Mutations in an antibody Fv designed against SecB

The target is the protein-export chaperone SecB from Enterobacterales.

Target sequence: MKINLLKNKIRSLTLTPETTPVKGKKKNIETVDAKIELNNEVYLNKKNKNLFRVKYRLHVSIPHSVIIEMEYDFDFKAEEEVDETIAQSVTLRSAVPNLVYPYIKVYVEQLMTMSGYGQIPLPFVDFNEHPLPSNTQEN

Starting Fv, numbered sequentially along each chain: VH: QVQLVQSGAEVKKPGASVKVSCKAFGYTKFTSVIHWVRQAPGQGLEWVGWIILKKDETNYAQKFQGRVTMTRDTSISTAYMELSRLRSDDTAVYYCARSFLPPGSAGPFEYWGQGTMVTVSS VL: DIQMTQSPSSVSASVGDRVTIACRASQSLGDELNWYQQRPGKAPQLLIYAAEWLKSGVPSRFSGSGSGTDFTLTINSLQPEDFATYYCQQMLRFPVTFGGGTKLEIK

The predicted pose of the binder on its target:
């Protein structure tokens, strides 16, 4: 099913320093691994059944550096009318996150750079290969 | 699933205190904000305040400043609301409700506890 | 504080009727308004997020509209389970404020 991104809006955003000490032990030399958790909630529109909104919740943890949490709404228009079954669909688990994640990735990376936390790239993810699980929110 | 389970009903005398618990089930790394909302019999909804489960940070409605204390025990994912110097007009069902991100988020309240009836009578 | 005014405070209606509930804010909210349904003896449940967006699982007979200071919840073709109290809630800023509620009763 073809979908078009219409607009997006950040609903909330926090950046919190993470100050857990890094000890100079033999093994842990300045390796920084971002830990990412992403989930969503789907909303429908009665006035236009081709429209749906996906709210993404993002948690990014970079040990000894920063935690970023964000709620990000994305509005889509589908070629076909959508109903409640979209929440379990391939569209929501693969196509939508493939369109959404680049926005999230760029935003978080720029936020960290501009906020003085350095250039820490987030991974590229192919949601065709790694579909998000079907969920209704924090299942 | 995300689920909020509250402690049982309480009957208190005027001047006493009550402490209601709200246990959150469903693992998440997302910062949870637990709101407390009360409803007197036959009345509407009234926001009491919020607490962040993973931080020692709270925000209380002005009406309850000085009488309400919200605490948490992160090891068991439980928030508490204590209301002191009870009076008869504190009789209400007290709900906990969960929102995410960040301090200052006023909703939506996507998950609600079952409610705890607190009765204040002589 | 943002004052929320709901009208009517109660309405009697029959199964199959169309009902409209109004909510007015003392300040512009943009789209930052939610609707909740509360059945007797139960906790409130989110129906509509951000003025017009139905939560997953909410029947399509519910719709929301409005922006700024004036918002409407509409229920088309009432069902027996829709007899409940409905609340609007602004999510723009603290303190959180709700409308006074609209009790929908069977006629």
């Amino acid at each position: 099913m073809k979908i078009n991104l219409l607009k997006n809006k950040i609903r909330s955003l926090t950046l919190t320093p993470e100050t857990t000490p890094v000890k100079g032990k033999k093994k842990n030399i300045e390796t920084v691994d971002a830990k990412i958790e992403l989930n969503n909630e789907v909303y429908l529109n009665k006035k236009n059944k081709n429209l749906f909104r996906v709210k993404y919740r993002l948690h990014v943890s970079i040990p000894h550096s920063v935690i970023i949490e964000m709620e990000y709404d994305f509005d889509f228009k589908a070629e076909e009318e959508v109903d409640e079954t979209i929440a379990q669909s391939v569209t929501l688990r693969s196509a939508v996150p493939n369109l959404v994640y680049p926005y999230i990735k760029v935003y978080v990376e720029q936020l960290m750079t501009m906020s003085g936390y350095g250039q820490i790239p987030l991974p590229f993810v192919d949601f065709n290969e790694h579909p998000l699980p079907s969920n209704t929110q924090e299942n | 699933q995300v689920q909020l389970v509250q402690s049982g009903a309480e009957v208190k005398k005027p001047g006493a205190s009550v402490k209601v618990s709200c246990k959150a089930f469903g693992y998440t790394k997302f910062t949870s904000v637990i709101h407390w909302v009360r409803q007197a019999p036959g009345q509407g909804l009234e926001w009491v305040g919020w607490i962040i489960l993973k931080k020692d940070e709270t925000n209380y409605a002005q009406k309850f400043q000085g009488r309400v204390t919200m605490t948490r025990d992160t090891s068991i994912s439980t928030a508490y609301m204590e209301l002191s110097r009870l009076r008869s007009d504190d009789t209400a069902v007290y709900y906990c409700a969960r929102s995410f991100l960040p301090p200052g988020s006023a909703g939506p309240f996507e998950y609600w506890g079952q409610g705890t009836m607190v009765t204040v009578s002589s | 504080d943002i004052q929320m005014t709901q009208s009517p405070s109660s309405v009697s209606a029959s199964v199959g009727d169309r009902v409209t509930i109004a909510c007015r804010a003392s300040q512009s909210l943009g789209d930052e308004l939610n609707w909740y349904q509360q059945r007797p003896g139960k906790a409130p449940q989110l129906l509509i997020y951000a003025a017009e967006w139905l939560k997953s699982g909410v029947p399509s007979r519910f719709s929301g509209s409005g922006s700024g200071t004036d918002f409407t919840l509409t229920i088309n073709s009432l069902q027996p389970e829709d007899f409940a109290t409905y609340y609007c809630q602004q999510m723009l800023r603290f303190p959180v404020t709700f409308g006074g509620g609209t009790k929908l009763e069977i006629k």

All structures and outcomes here are computed predictions, and none has been tested by experiment.

What does heavy F100E do to the starting design, the first reference, where Phe100 rests against target Arg57?

Result: Predicted affinity falls sharply, and the Fv cannot be placed reliably. Although glutamate could pair with arginine, this site probably needs the ring's packing.

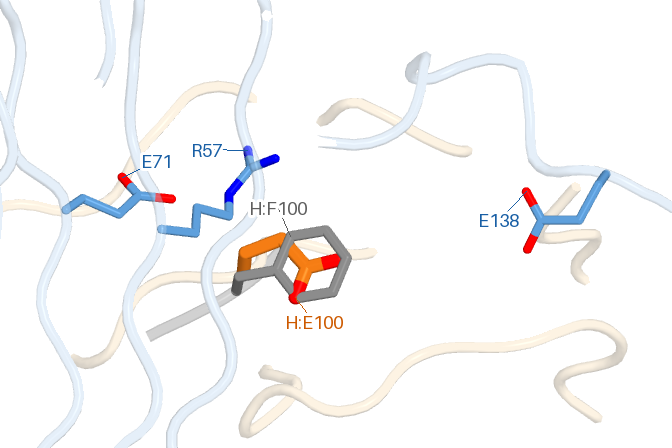
Heavy F100E near target Arg57, Glu71 and Glu138, with the old side chain gray, the new one orange and target residues blue. Only one of the repeated predictions is pictured each time, with dashes for its possible hydrogen bonds; the text counts only contacts that most of the models share.

What about light R93S, where the arginine has no lasting contact with SecB?

Result: The mutation is predicted to be neutral and is not kept. Serine makes no stable contact either, suggesting a position outside the interface.

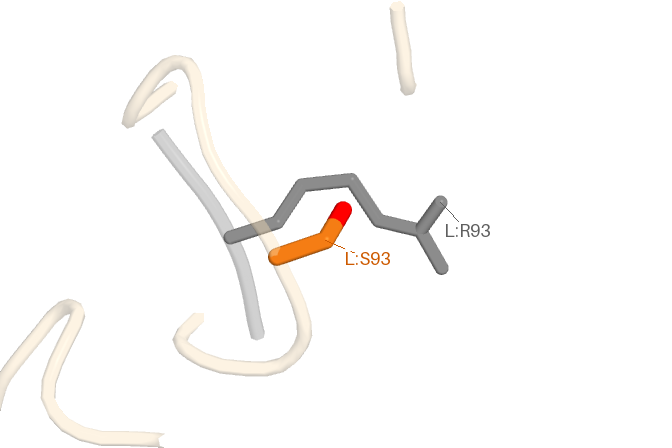
Light R93S, with no target residue close enough to draw.

How do heavy S32Y, P102R and E110D fare together? Ser32 has no stable partner, and Pro102 lies against target Ser12 and Thr14. Glu110 pairs with target Arg57 and hydrogen-bonds to Tyr43.

Result: The variant is favored by the calculation and becomes the reference. Tyr32 hydrogen-bonds to target Arg57 and Glu138. Arg102 forms a salt bridge with target Glu71, despite the positive Arg11 and Lys55 nearby. Asp110 keeps the bridge to Arg57 but loses the Tyr43 bond. The added polar contacts may explain the gain, though no mutation can be credited alone.

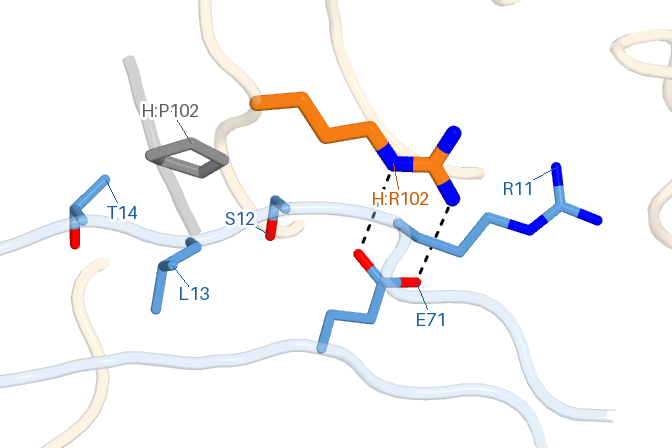
Heavy P102R near target Arg11, Ser12, Thr14 and Glu71.

What follows from heavy K55L with light K55R? The heavy lysine has no steady partner, while the light one leans on target Tyr43.

Result: Predicted affinity rises, and both mutations join the reference. Light Arg55 retains the packing and adds a salt bridge to target Glu41. Elsewhere, heavy Phe100 and Leu101 gain contacts with target Ser12. Heavy Leu55 remains unengaged, so the bridge is a plausible but unisolated cause.

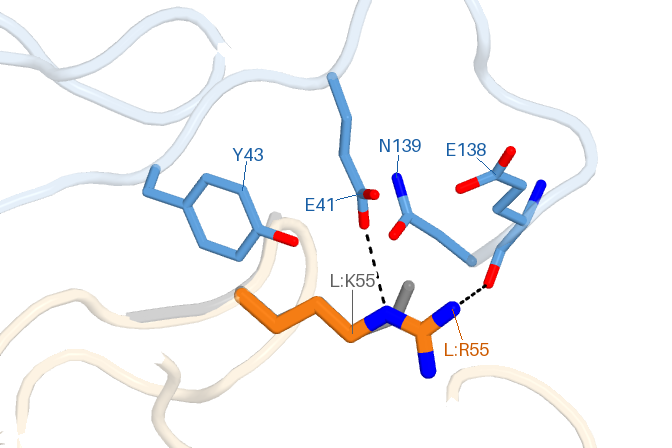
Light K55R near target Glu41 and Tyr43.

What if heavy K29F and R102A are combined? Lys29 lies against target Glu37 and His59, and Arg102 against target Ser12.

Result: The pair is strongly disfavored by the calculation. Phe29 holds no stable contact, Ala102 only grazes target Thr14, and heavy Phe30 loses some packing. Both loops appear to loosen.

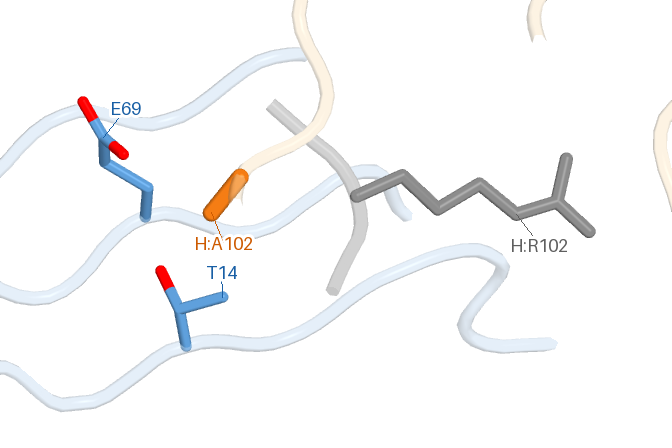
Heavy R102A near target Thr14 and Glu69, with the old binder laid onto the new pose.

How do heavy T28S, K29R and S105G compare with the reference? Of the original residues, only Lys29 steadily touches the target, at Glu37 and His59.

Result: The variant underperforms in silico. Ser28 brushes target Glu37, and Gly105 has no steady partner. Arg29 makes backbone hydrogen bonds to target Glu37 and His59 but approaches Lys35, where repulsion may contribute to the loss.

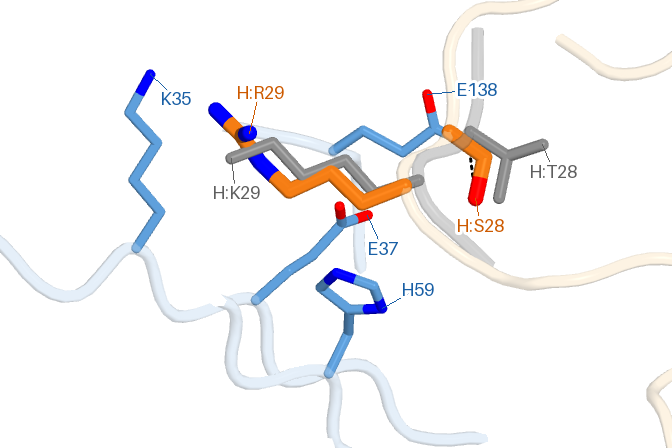
Heavy K29R and T28S near target Lys35, Glu37 and His59.

What does heavy R102E do by itself? Arg102 touches target Ser12, close to the like-charged Arg11.

Result: Predicted affinity falls steeply. Glu102 still touches Ser12 but sits near target Glu71, and heavy Phe100 and Pro103 lose packing. The acidic Glu71 seems to matter more here than the basic Arg11, favoring a positive side chain.

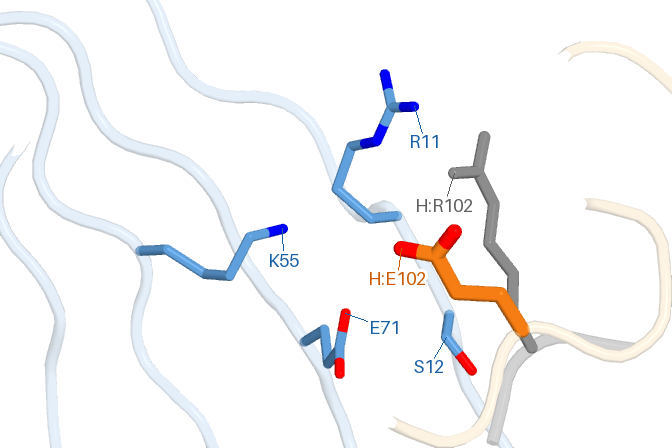
Heavy R102E near target Arg11, Ser12, Lys55 and Glu71.

What happens with heavy K29R plus light W53R? Lys29 contacts target Glu37 and His59, while Trp53 spreads across target Tyr43 to Asn45, Leu51 to Arg53, and Asp75.

Result: The pair is predicted to be highly deleterious, and no dependable binding arrangement emerges. Losing the broad indole surface is a likely cause, though its effect is not separated from that of K29R.

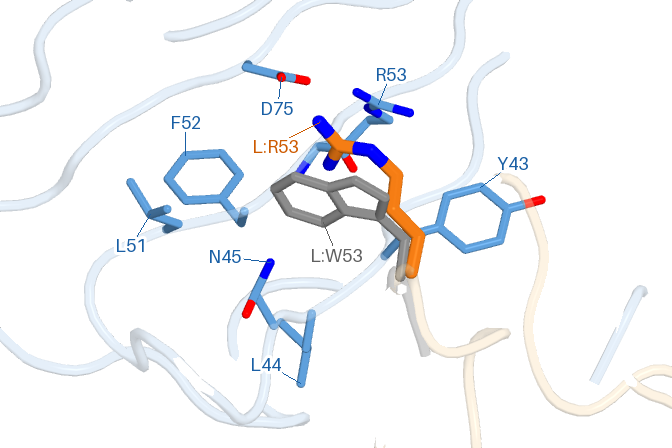
Light W53R near target Tyr43, Leu51, Arg53 and Asp75, with the variant laid onto the earlier design's pose.

What is the effect of light E52Y? Glu52 hydrogen-bonds to target Asn45 and forms a salt bridge with Lys47.

Result: This variant underperforms by a wide margin in silico, and its placement is uncertain. Tyrosine cannot supply the salt bridge and may also be too bulky here.

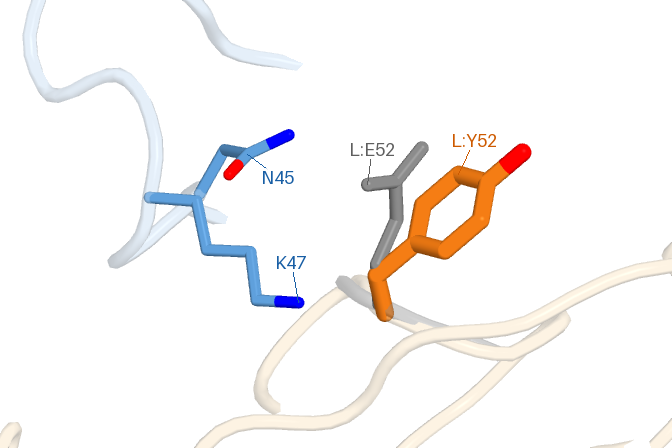
Light E52Y near target Asn45 and Lys47.

How about heavy L55I with heavy R102S? Leu55 has no stable target contact, whereas Arg102 rests on target Ser12.

Result: The calculation strongly disfavors the variant. Ile55 stays unengaged, Ser102 only skims target Arg11 and Ser12, and heavy Phe100 loses packing. Like the alanine variant, this suggests that position 102 needs reach as well as charge.

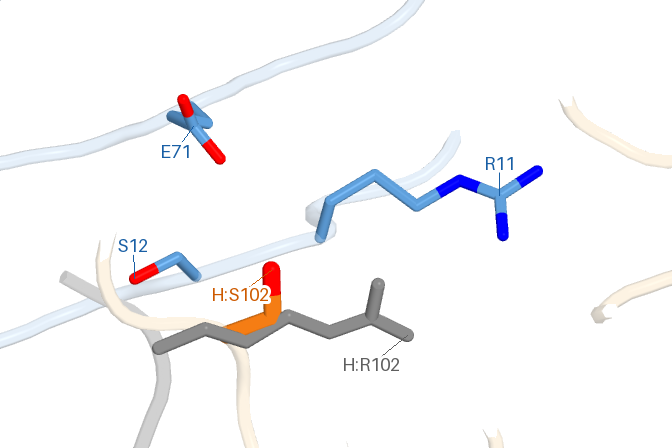
Heavy R102S near target Arg11, Ser12 and Glu71.

What do light A50N and R55H change? Ala50 lightly touches target Arg11 and Arg53, and Arg55 pairs with target Glu41 while lying against Tyr43.

Result: Predicted affinity falls. Asn50 adds no firm contact. His55 hydrogen-bonds to Glu41 but gives up the salt bridge and the Tyr43 packing, probably because it is shorter and mostly uncharged.

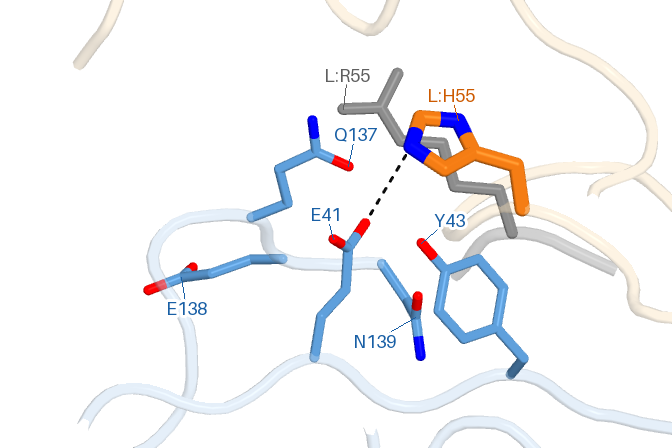
Light R55H near target Glu41 and Tyr43.

What comes of heavy Y111P, where the tyrosine grazes target Gln137, Glu138 and Asn139?

Result: The mutation is predicted to be severely deleterious. Pro111 has no steady partner, and heavy Phe100 loses target Ser12, Met70 and Glu71. Proline's constrained backbone may distort the base of CDR-H3, with effects along the loop.

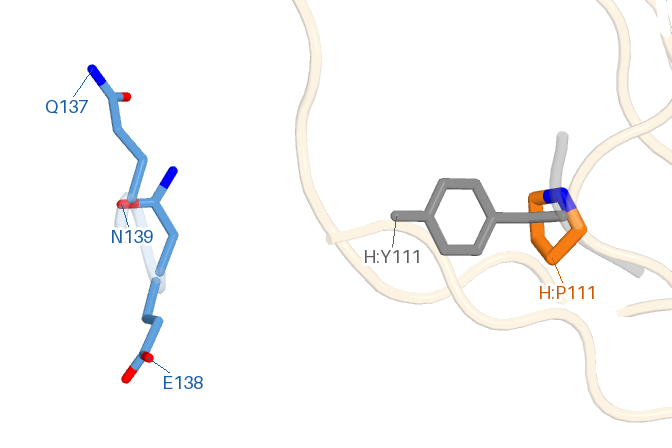
Heavy Y111P near target Gln137, Glu138 and Asn139.

How do heavy K29H and P103T fare with light S56R? Lys29 touches target Glu37 and His59, Pro103 rests on target Thr14, and Ser56 brushes target Val42, Glu84 and Ala87.

Result: The combination is disfavored by the calculation. His29 keeps both partners, and Arg56 gains a salt bridge to Glu84. However, Thr103 makes only glancing contacts and heavy Phe100 loses much of its packing, which may outweigh the new bridge.

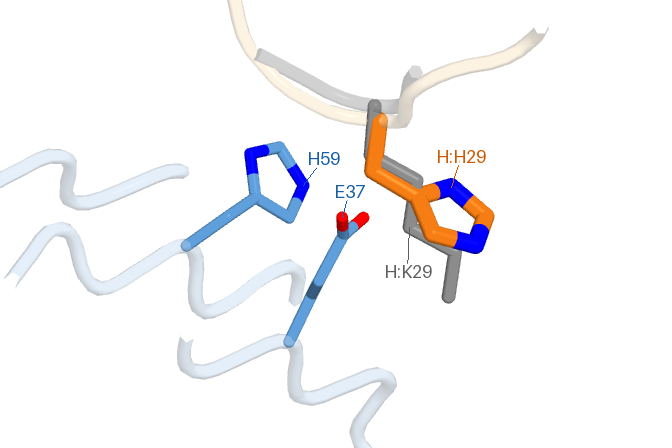
Heavy K29H near target Glu37 and His59.

What if heavy Y111H accompanies light R55Y? Tyr111 skims the target's C-terminus, and Arg55 engages target Glu41 and Tyr43.

Result: The variant underperforms in silico. His111 has no stable contact, and Tyr55 keeps Tyr43 but loses the Glu41 bridge. As with histidine there, the missing positive charge is a plausible cost.

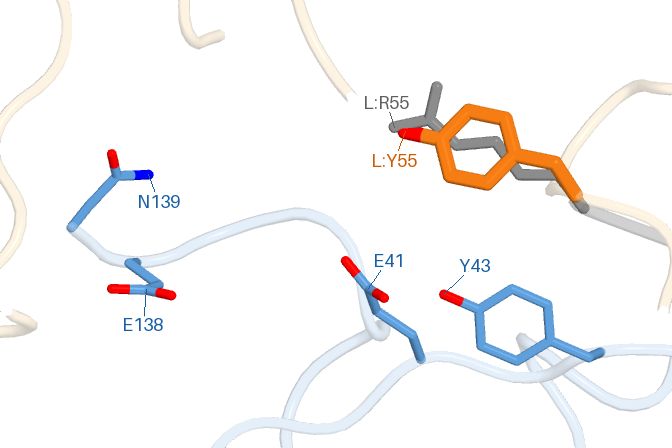
Light R55Y near target Glu41 and Tyr43.

What about heavy F30H with light W53Y and S56W? Phe30 covers target Glu37, Asn39 and Arg57 to His59. Trp53 occupies the patch around target Tyr43 and Leu51, and Ser56 grazes target Val42, Glu84 and Ala87.

Result: Predicted affinity falls greatly, with no reliable placement of the Fv. Two broad packing residues change at once, which may be responsible, but there are no dependable contacts to confirm it.

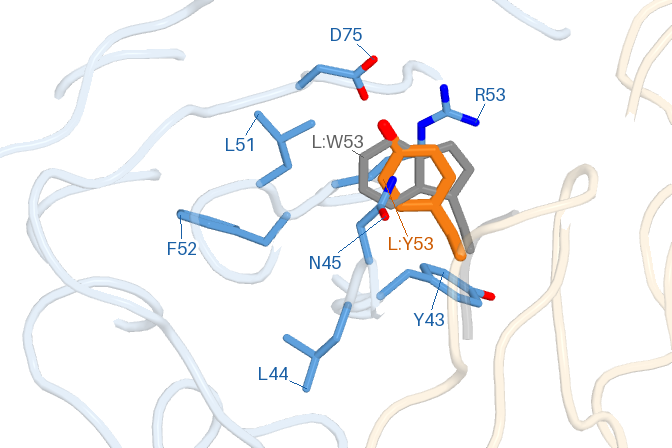
Light W53Y near target Tyr43, Leu51, Phe52 and Arg53.

What does heavy P108E do, given that the proline has no steady contact with SecB?

Result: The mutation is predicted to be beneficial and enters the reference. Glu108 forms salt bridges with target Lys55 and Arg57, and heavy Tyr32 gains a hydrogen bond to Arg57. Pairing with two basic residues apparently outweighs the nearness of target Glu71.

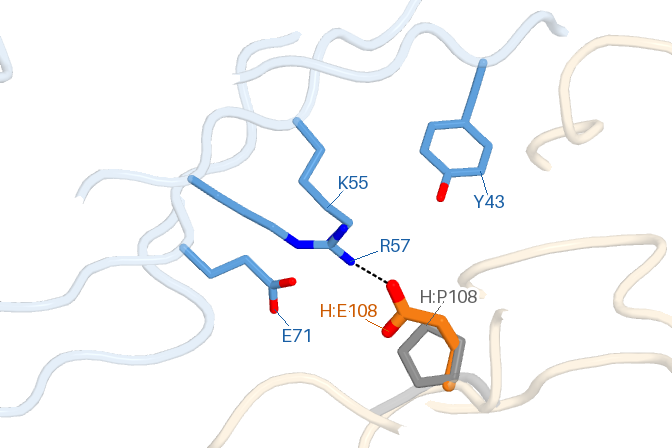
Heavy P108E near target Tyr43, Lys55, Arg57 and Glu71.

How does this reference respond to heavy Y32E with light L54W and S56M? Tyr32 hydrogen-bonds to target Arg57 and Glu138, Leu54 shares a backbone hydrogen bond with target Leu44, and Ser56 brushes target Val42.

Result: The calculation disfavors the variant. Trp54 keeps the backbone bond, and both it and Met56 add packing around Leu44. Glu32 has no stable partner, however, and heavy Phe100 loses target Ser12 and Met70. The heavy-chain losses probably exceed the light-chain gains.

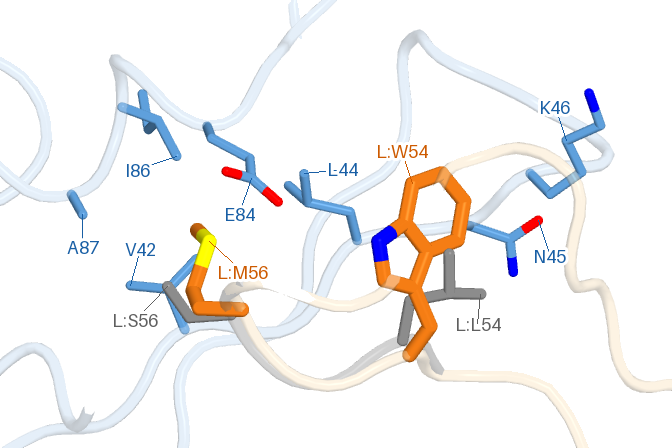
Light L54W and S56M near target Val42, Leu44, Lys46 and Glu84.

The best design overall carries heavy S32Y, K55L, P102R, P108E and E110D with light K55R. It far outperforms the start in silico, and its interface is predicted with confidence.

Final sequence: VH: QVQLVQSGAEVKKPGASVKVSCKAFGYTKFTYVIHWVRQAPGQGLEWVGWIILKLDETNYAQKFQGRVTMTRDTSISTAYMELSRLRSDDTAVYYCARSFLRPGSAGEFDYWGQGTMVTVSS VL: DIQMTQSPSSVSASVGDRVTIACRASQSLGDELNWYQQRPGKAPQLLIYAAEWLRSGVPSRFSGSGSGTDFTLTINSLQPEDFATYYCQQMLRFPVTFGGGTKLEIK

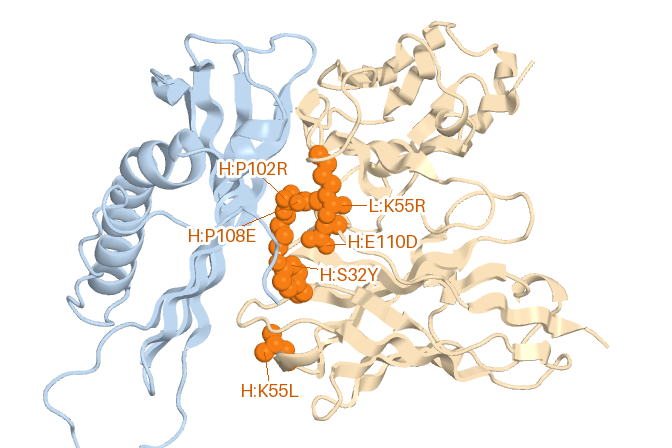
The final complex, with SecB pale blue, the Fv pale orange and side chains that differ from the start as orange spheres.

What, then, does SecB want from a binder? The predictions favor aromatic packing surrounded by matched charges. Heavy Phe30 lies across target Glu37 to Asn39 and Arg57 to His59, and heavy Phe100 against target Ser12, Arg57, Met70 and Glu71. Light Tyr49 and Trp53 cover the surface around target Tyr43, while heavy Tyr32 supplies hydrogen bonds. Arginine is preferred at heavy 102 and light 55, reaching target Glu71 and Glu41 respectively. Acids suit heavy 108 and 110, facing the target's Lys55 and Arg57 patch, and light 52, beside target Asn45.

The predictions argue against replacing the main aromatic residues, shortening or reversing the charge of heavy Arg102, removing the charge at light 52 or 55, and putting proline at heavy 111. Extra contacts around light 54 and 56 bring no net predicted gain in variants that also lose packing at heavy Phe100.